The target is a Bacillus protein containing a core-binding (CB) domain.

Target sequence: MYKIVMQEFLDDRELRNLSKHTLKSYKEILKRFESFCVNKGIFDTDKVTSKVAKEFFIYCKHELKNSISTINEKNRTLKVYFKYLEEGIVEENPFKKIKFSKEDTITDVLTDE

Starting minibinder sequence: GREEIRELIRISKSIIRALKNIIFYLEEKGLDEDPEIDEIIMRMIDIIFQLKYIVDKGNELLQ

Folding the sequences together gives this model.
């Protein structure tokens, strides 16, 4: 179940002394991805493929109108989350090969779209 | 005053930009495969989120 695995990850990061601001951001991003997967009929983390991962970022870009900065932030969080899950829940990190885009400092507004 | 708050926001954004550039460099070089570098990146991301909070609070004070 998505919630149990997500809470285990968040608890681990809290024990590593990440700030509440980081934990809140992680939780928000993971919940958004979970909702995307559920809407596509994917109910288990071990069923998430690299195709689903790429589709999520296409959705973020075209439907949510997310900036490059926001997409990089989501990609970074999801890579870390699924790397944590590789320790017994998933066979391979579906975000492992998804590259980051270079951010434009002029358009690097801290506000999210 | 208000001028000091604006300067705090400006400095915070500059630090965020610098940290993002460092993280991008490390990831482009594949250095994040090293667990020690991966830990450093995690700590830099944590700093970025804390600075974003400072920027948000600064903007609220300027309203």
């Amino acid at each position: 179940m998505y919630k149990i695995v997500m809470q285990e990850f968040l608890d681990d990061r809290e024990l590593r002394n990440l700030s509440k601001h980081t934990l809140k951001s992680y939780k928000e991003i993971l919940k958004r991805f979970e909702s995307f997967c559920v809407n596509k009929g994917i109910f288990d983390t071990d069923k998430v493929t690299s195709k689903v991962a790429k589709e999520f970022f296409i959705y973020c870009k075209h439907e949510l109108k997310n900036s490059i900065s926001t997409i990089n932030e989501k990609n970074r969080t999801l890579k870390v989350y699924f790397k944590y899950l590789e320790e017994g829940i998933v066979e391979e990190n579906p975000f492992k090969k998804i590259k980051f885009s270079k951010e434009d400092t002029i358009t690097d507004v801290l506000t999210d779209e | 005053g208000r001028e000091e708050i604006r300067e705090l926001i400006r400095i915070s954004k500059s630090i965020i930009r610098a940290l993002k550039n460092i993280i991008f460099y490390l990831e482009e070089k594949g250095l994040d495969e090293d667990p020690e570098i991966d830990e450093i990146i995690m700590r830099m991301i944590d700093i970025i989120f804390q600075l974003k909070y400072i920027v948000d609070k600064g903007n609220e004070l300027l309203q």

All structures and effects on binding described here are computed predictions, not laboratory measurements.

## Candidate 1: D46I+K52F

If you make D46I+K52F in this binder, predicted binding drops sharply. In the starting design, D46 on the binder's second helix hydrogen bonds to target S19 and T22, while K52 on the same helix forms a salt bridge with target E73. Neither hydrophobic replacement can make such bonds, and the variant cannot be placed reliably on the target. Either mutation could be responsible. The starting sequence remains the working design.

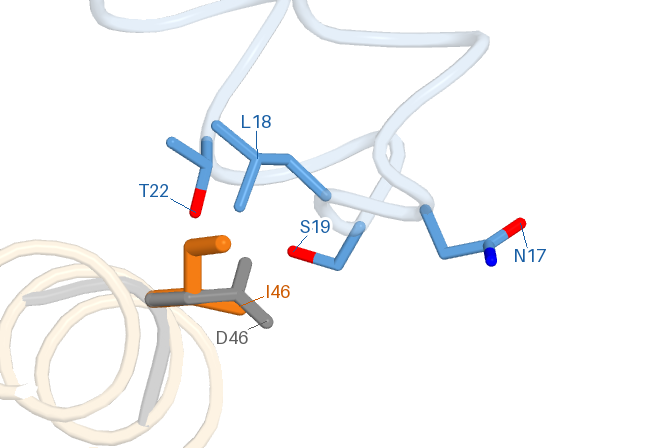
D46I laid onto the earlier design's pose near target N17, L18, S19 and T22, with the old side chain gray, the new one orange and target residues blue. Each close-up shows one of several predicted models, with close polar atoms joined by dashes; a bond that most other predictions lack is treated as absent in the text.

## Candidate 2: F24Y

The F24Y variant's predicted affinity stays about the same. On the binder's first helix, F24 rests against target F100 and K102. Tyrosine instead touches target E103 and hydrogen bonds to it, while binder I23 loses contact with target R76. The gains and losses may cancel, and F24 stays.

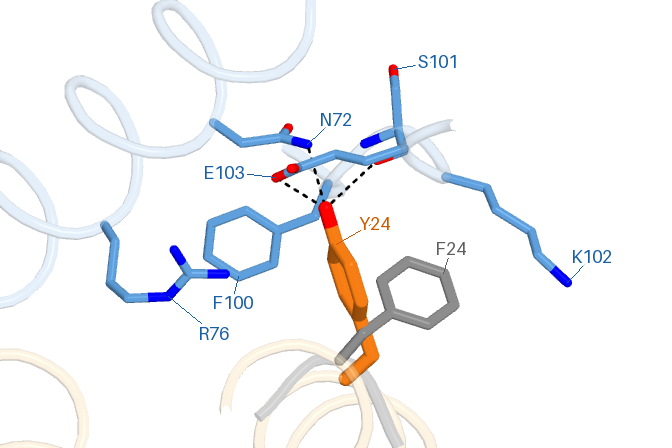
F24Y with target F100, S101, K102 and E103.

## Candidate 3: V55I

In the V55I variant, the binder's modelled hold on the target is essentially unchanged. Neither side chain makes a consistent target contact from this second-helix position, so the extra carbon probably has little to act on. The working design keeps V55.

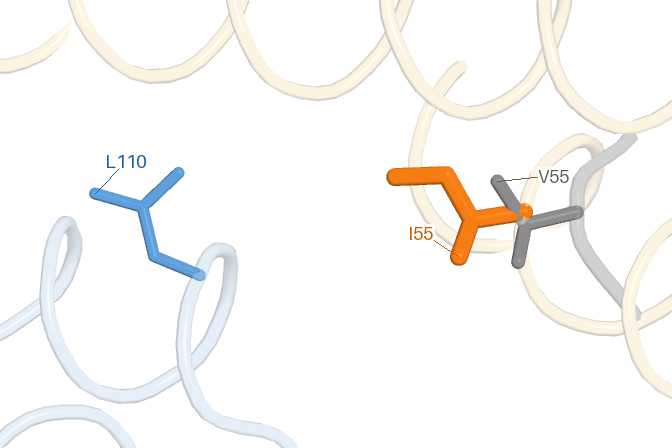
V55I with target L110.

## Candidate 4: M42E

With M42E, the binder is expected to bind more tightly. M42, on the second helix, lies against target R13, R16 and L18. Glutamate keeps the L18 contact, forms a salt bridge with R13, hydrogen bonds to target Y26 and touches target V80. Nearby, binder R43 gains contact with L18, although binder E39 loses its salt bridge to R16.

Glutamate seems to suit this mixed site because its carbon stem can meet nonpolar residues while its charged tip reaches polar partners. M42E enters the working design.

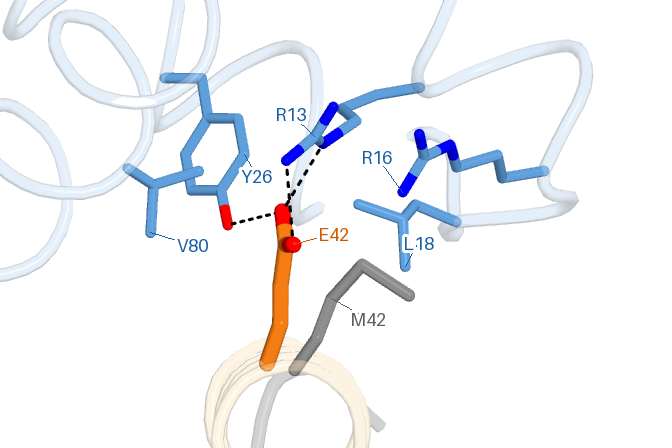
M42E among target R13, R16, L18, Y26 and V80.

## Candidate 5: E27L+E42N

The pair E27L+E42N appears to hurt predicted binding. On the first helix, leucine preserves E27's contact with target F100 but gives up its salt bridge to target R76. Binder N42 hydrogen bonds to R76 in place of glutamate's contacts with target R13, L18, Y26 and V80. Both mutations remove a charge pairing, and their costs cannot be separated here. Neither is kept.

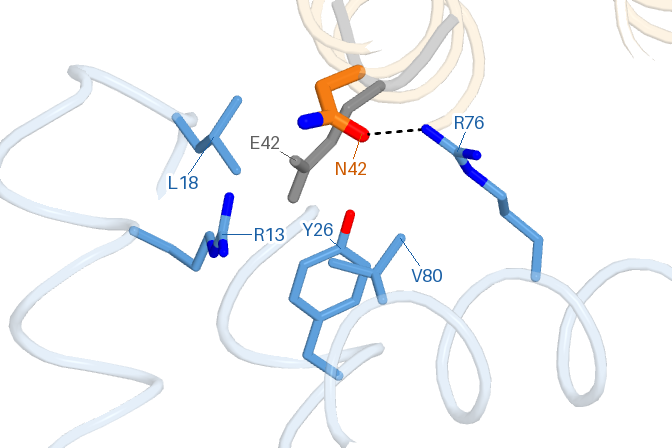
E42N with target R13, L18, Y26, R76 and V80.

## Candidate 6: E42Q

E42Q looks harmful to binding in the prediction. Glutamine has glutamate's length without its charge, and it only grazes target R13, R16, L18, Y26 and V80. Binder E39 regains its salt bridge to R16, but binder R43 leaves L18 and sits near the like charge of R16. Shape alone seems insufficient, so E42 stays.

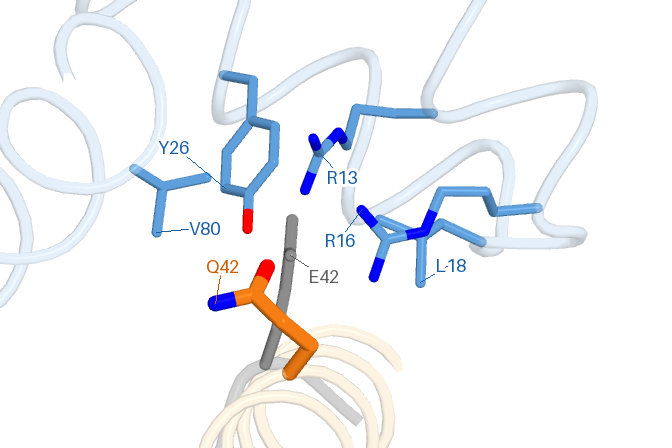
E42Q among target R13, R16, L18, Y26 and V80.

## Candidate 7: Q50T

If you make Q50T, predicted binding stays roughly where it is. Q50, on the second helix, touches target S19, whereas the shorter threonine touches target H21. This looks like an even exchange, and the working design retains Q50.

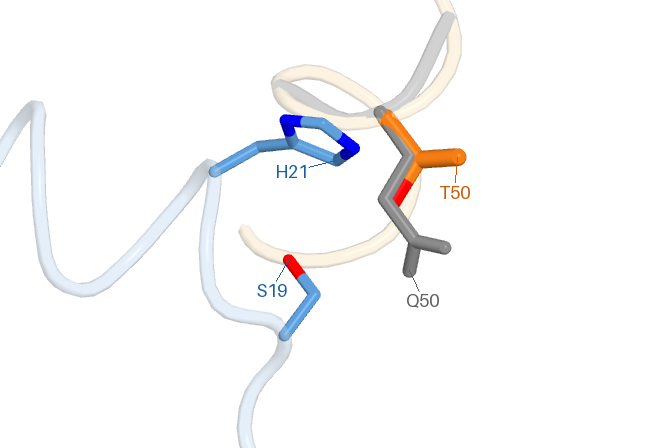
Q50T with target S19 and H21.

## Candidate 8: R43Q+K52R

The R43Q+K52R variant's computed affinity decreases. On the second helix, R43 hydrogen bonds to the backbone of target R16 and leans on target L18, while glutamine finds no lasting contact. Binder R52 preserves lysine's salt bridge to target E73. The contacts point toward R43Q as the cause, although it is not tested alone. Both mutations are dropped.

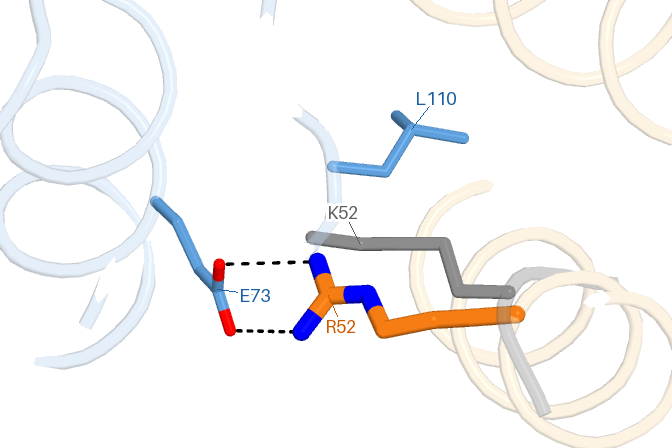
K52R with target E73 and L110.

## Candidate 9: E42D

In the E42D variant, the binder's predicted hold is weaker. Aspartate keeps the salt bridge to target R13 but loses the contacts with target L18, Y26 and V80. Binder R43 also leaves L18, gaining a hydrogen bond to the backbone of target N17. Aspartate is a carbon shorter than glutamate, which suggests that reach matters alongside charge. E42 is retained.

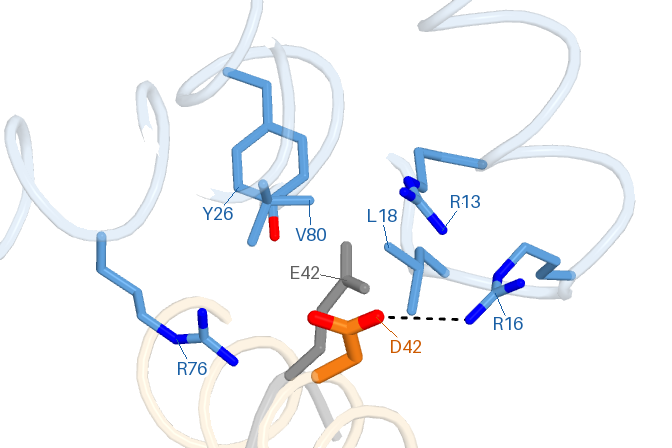
E42D with target R13, L18, Y26 and V80.

## Candidate 10: E42S

With E42S, the binder is expected to bind far less tightly, and no dependable bound arrangement emerges. Serine is small and neutral, so it presumably can neither pair with target R13 as glutamate does nor span the gap to target Y26 and V80. The mutation is set aside.

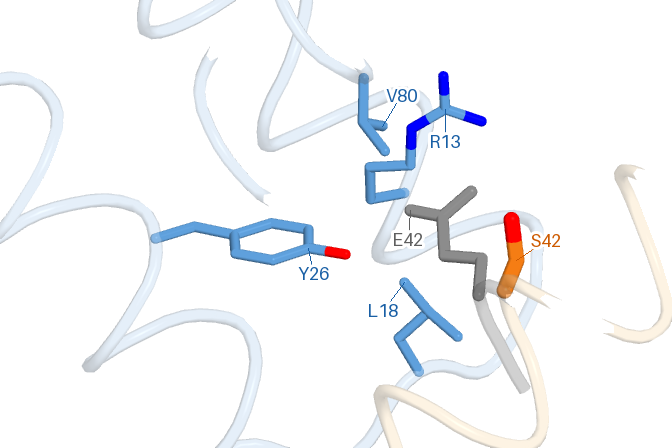
E42S with target R13, L18, Y26 and V80.

## Candidate 11: K20Q+E42K

Together, K20Q+E42K appear to hurt predicted binding severely. K20, on the first helix, hydrogen bonds to target S69 and forms a salt bridge with target E103. Glutamine removes that positive charge, while lysine at binder position 42 would bring one toward target R13. Repulsion is plausible, but the variant's placement is too uncertain to read new contacts, and either mutation may contribute. Neither carries forward.

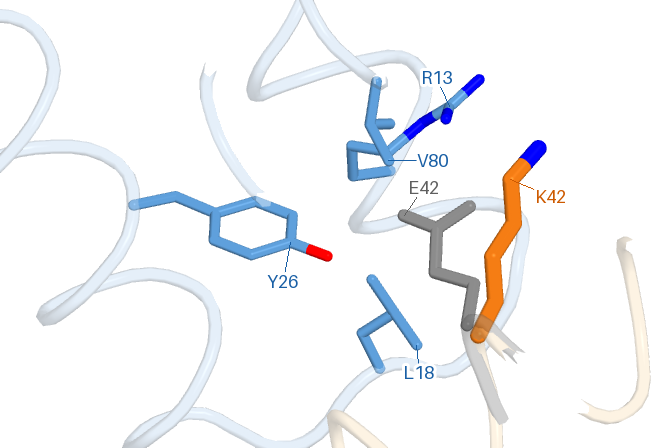
E42K with target R13, L18, Y26 and V80.

## Candidate 12: I45Y

I45Y looks helpful to binding in the prediction. Both side chains lie against target R76 from the second helix, so that contact alone does not explain the gain. The new interactions arise elsewhere: binder K20 forms a salt bridge with target E73, and binder D38 gains a salt bridge and a backbone hydrogen bond with R76. The larger ring may settle nearby side chains into better pairings. I45Y joins M42E in the working design.

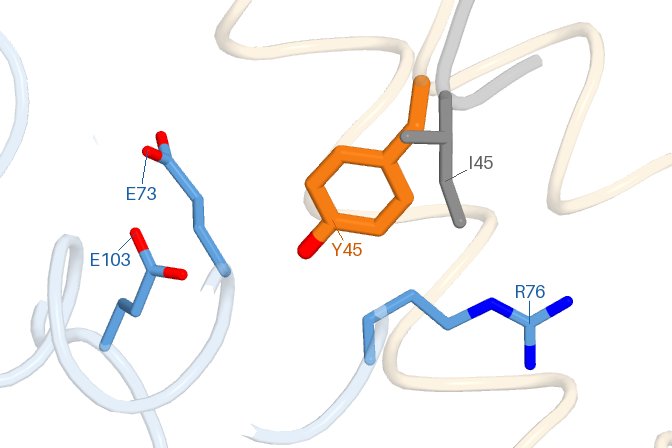
I45Y with target E73, R76 and E103.

## Candidate 13: F49S

If you make F49S, predicted binding goes down. From the second helix, F49 covers target T22, S25 and E73, whereas serine only brushes target H21 and T22. The binder shifts: its K20 loses bonds to target S69 and E73, and its F24 leaves target K102. New contacts from binder Y45 to target R76 and binder D46 to target S19 apparently cannot compensate. The ring probably helps seat the helix, and F49 stays.

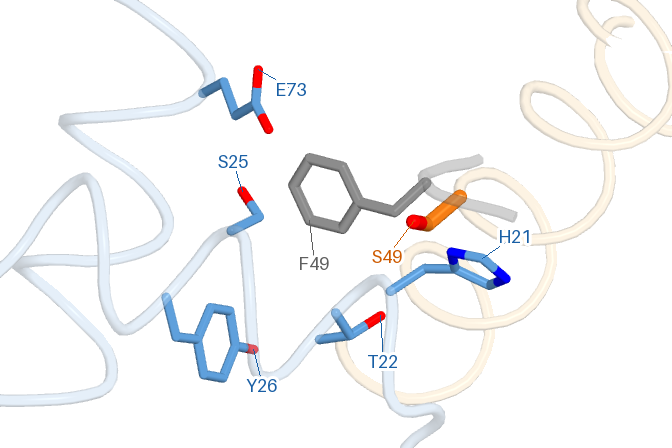
F49S with target H21, T22, S25 and E73.

## Candidate 14: E42L

The E42L variant's modelled affinity falls steeply. Leucine still touches target L18, but loses the salt bridge to target R13, the hydrogen bond to target Y26 and the contact with target V80. Binder D38 also loses its backbone hydrogen bond with target R76, and binder R43 leaves L18. A nonpolar side chain seems to satisfy only part of this site, so E42 remains.

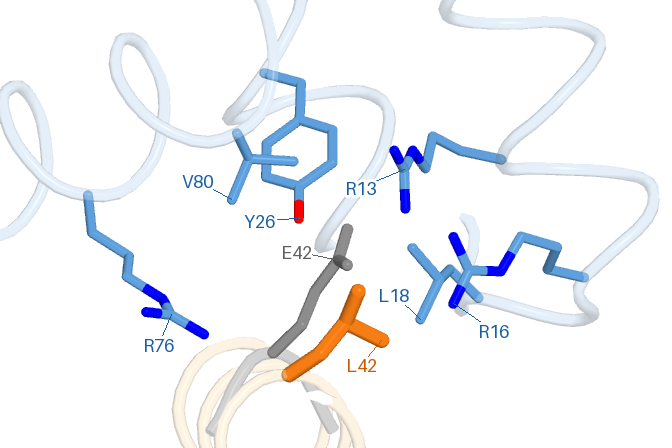
E42L with target R13, L18, Y26, R76 and V80.

## Candidate 15: D46L

In the D46L variant, the binder's predicted hold is much weaker, with no trustworthy docking position. D46 touches target L18 and hydrogen bonds to target T22 and to both the side chain and backbone of target S19. Leucine has a similar branched shape but cannot accept hydrogen bonds, probably leaving those polar groups without a partner. D46 is kept.

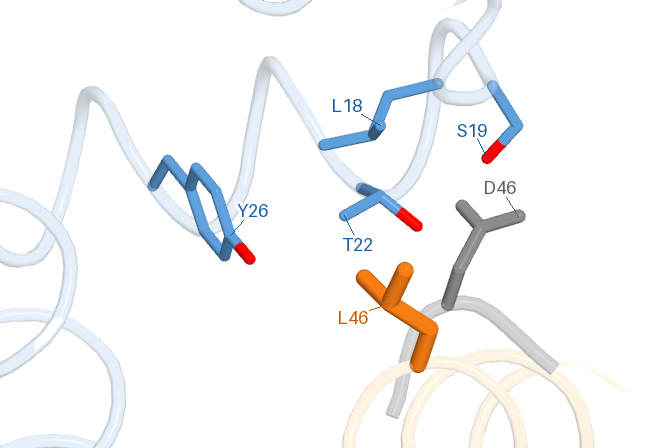
D46L with target L18, S19, T22 and Y26.

## Candidate 16: D46T

With D46T, the binder is expected to bind much more weakly, and its position on the target is again unresolved. Threonine is polar, but its short, neutral side chain probably cannot reproduce aspartate's network with target S19 and T22. Polarity alone appears insufficient, and D46 stays.

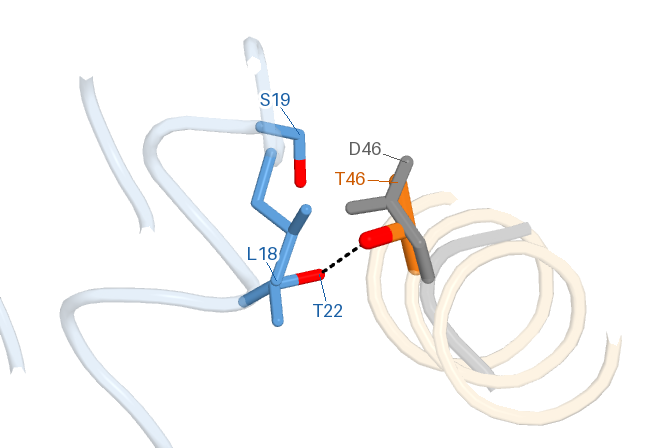
D46T with target L18, S19 and T22.

## Candidate 17: K20I

K20I appears to hurt predicted binding. Lysine hydrogen bonds to target S69 and forms salt bridges with target E73 and E103, while isoleucine rests against target T105 and I106. Other contacts rearrange: binder Y45 and K52 gain hydrogen bonds to target N72 and S69, respectively, and binder E27 leaves target F100. The new interactions seem not to replace a positive charge between acidic residues. K20 is retained.

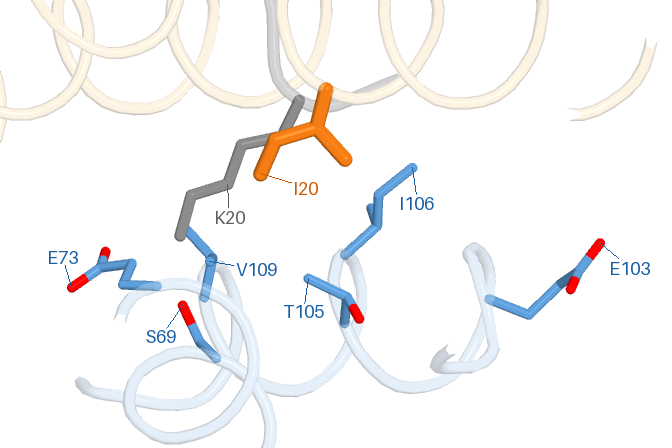
K20I with target S69, E73, E103, T105 and I106.

## Candidate 18: E27Y+D32E

E27Y+D32E looks helpful to binding in the prediction. In the working design, E27 now touches only target F100. Tyrosine keeps that contact, reaches target K79 and hydrogen bonds to target R76. Binder Y45 also gains contacts with target E73 and F100, and binder Q50 with target H21.

Position 32, in the binder's loop, has no consistent target contact with either side chain. Tyrosine is therefore the likelier contributor, but no variant separates the two mutations. Both are carried forward.

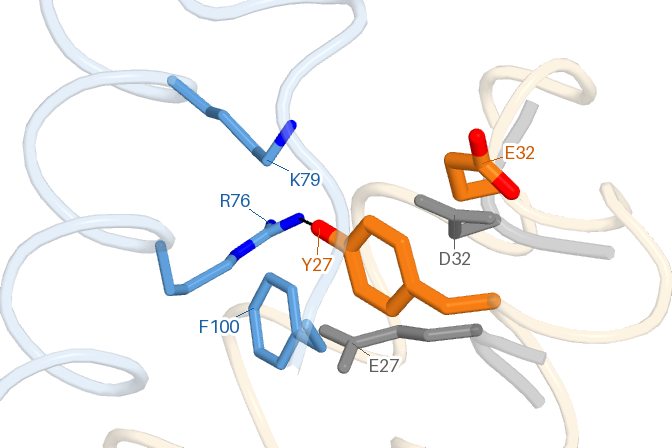
E27Y+D32E with target R76, K79 and F100.

## The final design and what the target favors

The best design carries E27Y+D32E+M42E+I45Y and is predicted to bind far better than the starting minibinder, with a confidently modelled interface.

Final sequence: GREEIRELIRISKSIIRALKNIIFYLYEKGLEEDPEIDEIIERMYDIIFQLKYIVDKGNELLQ

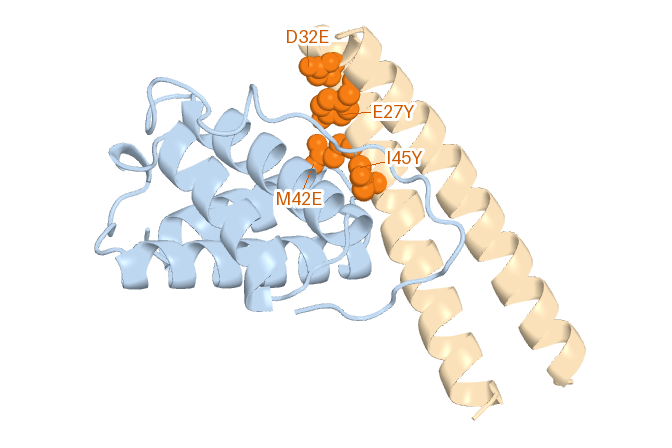
The whole final complex, with the target pale blue, the binder pale orange and side chains that differ from the start as orange spheres.

The predictions favor precisely placed acids on the binder's second helix. Position 42 does best with glutamate, which appears to combine the charge for target R13 with the reach for target Y26 and V80. Position 46 favors aspartate, hydrogen bonded to target S19 and T22.

Around these acids, the predictions favor aromatic rings: binder Y45 against target E73, R76 and F100, binder F49 over target T22 and S25, and probably binder Y27 beside target R76, K79 and F100. Lysine suits binder position 20, between target E73 and E103. Arginine at binder position 43 and a positive charge at 52 also look useful, though these positions are changed only in paired mutations.

The conservative changes tried at binder positions 24, 50 and 55 make little predicted difference. The changes to avoid, according to the predictions, are shortening or neutralizing the binder's E42 (and probably reversing its charge), replacing its D46 with a neutral residue, removing the ring of its F49, and making its K20 hydrophobic.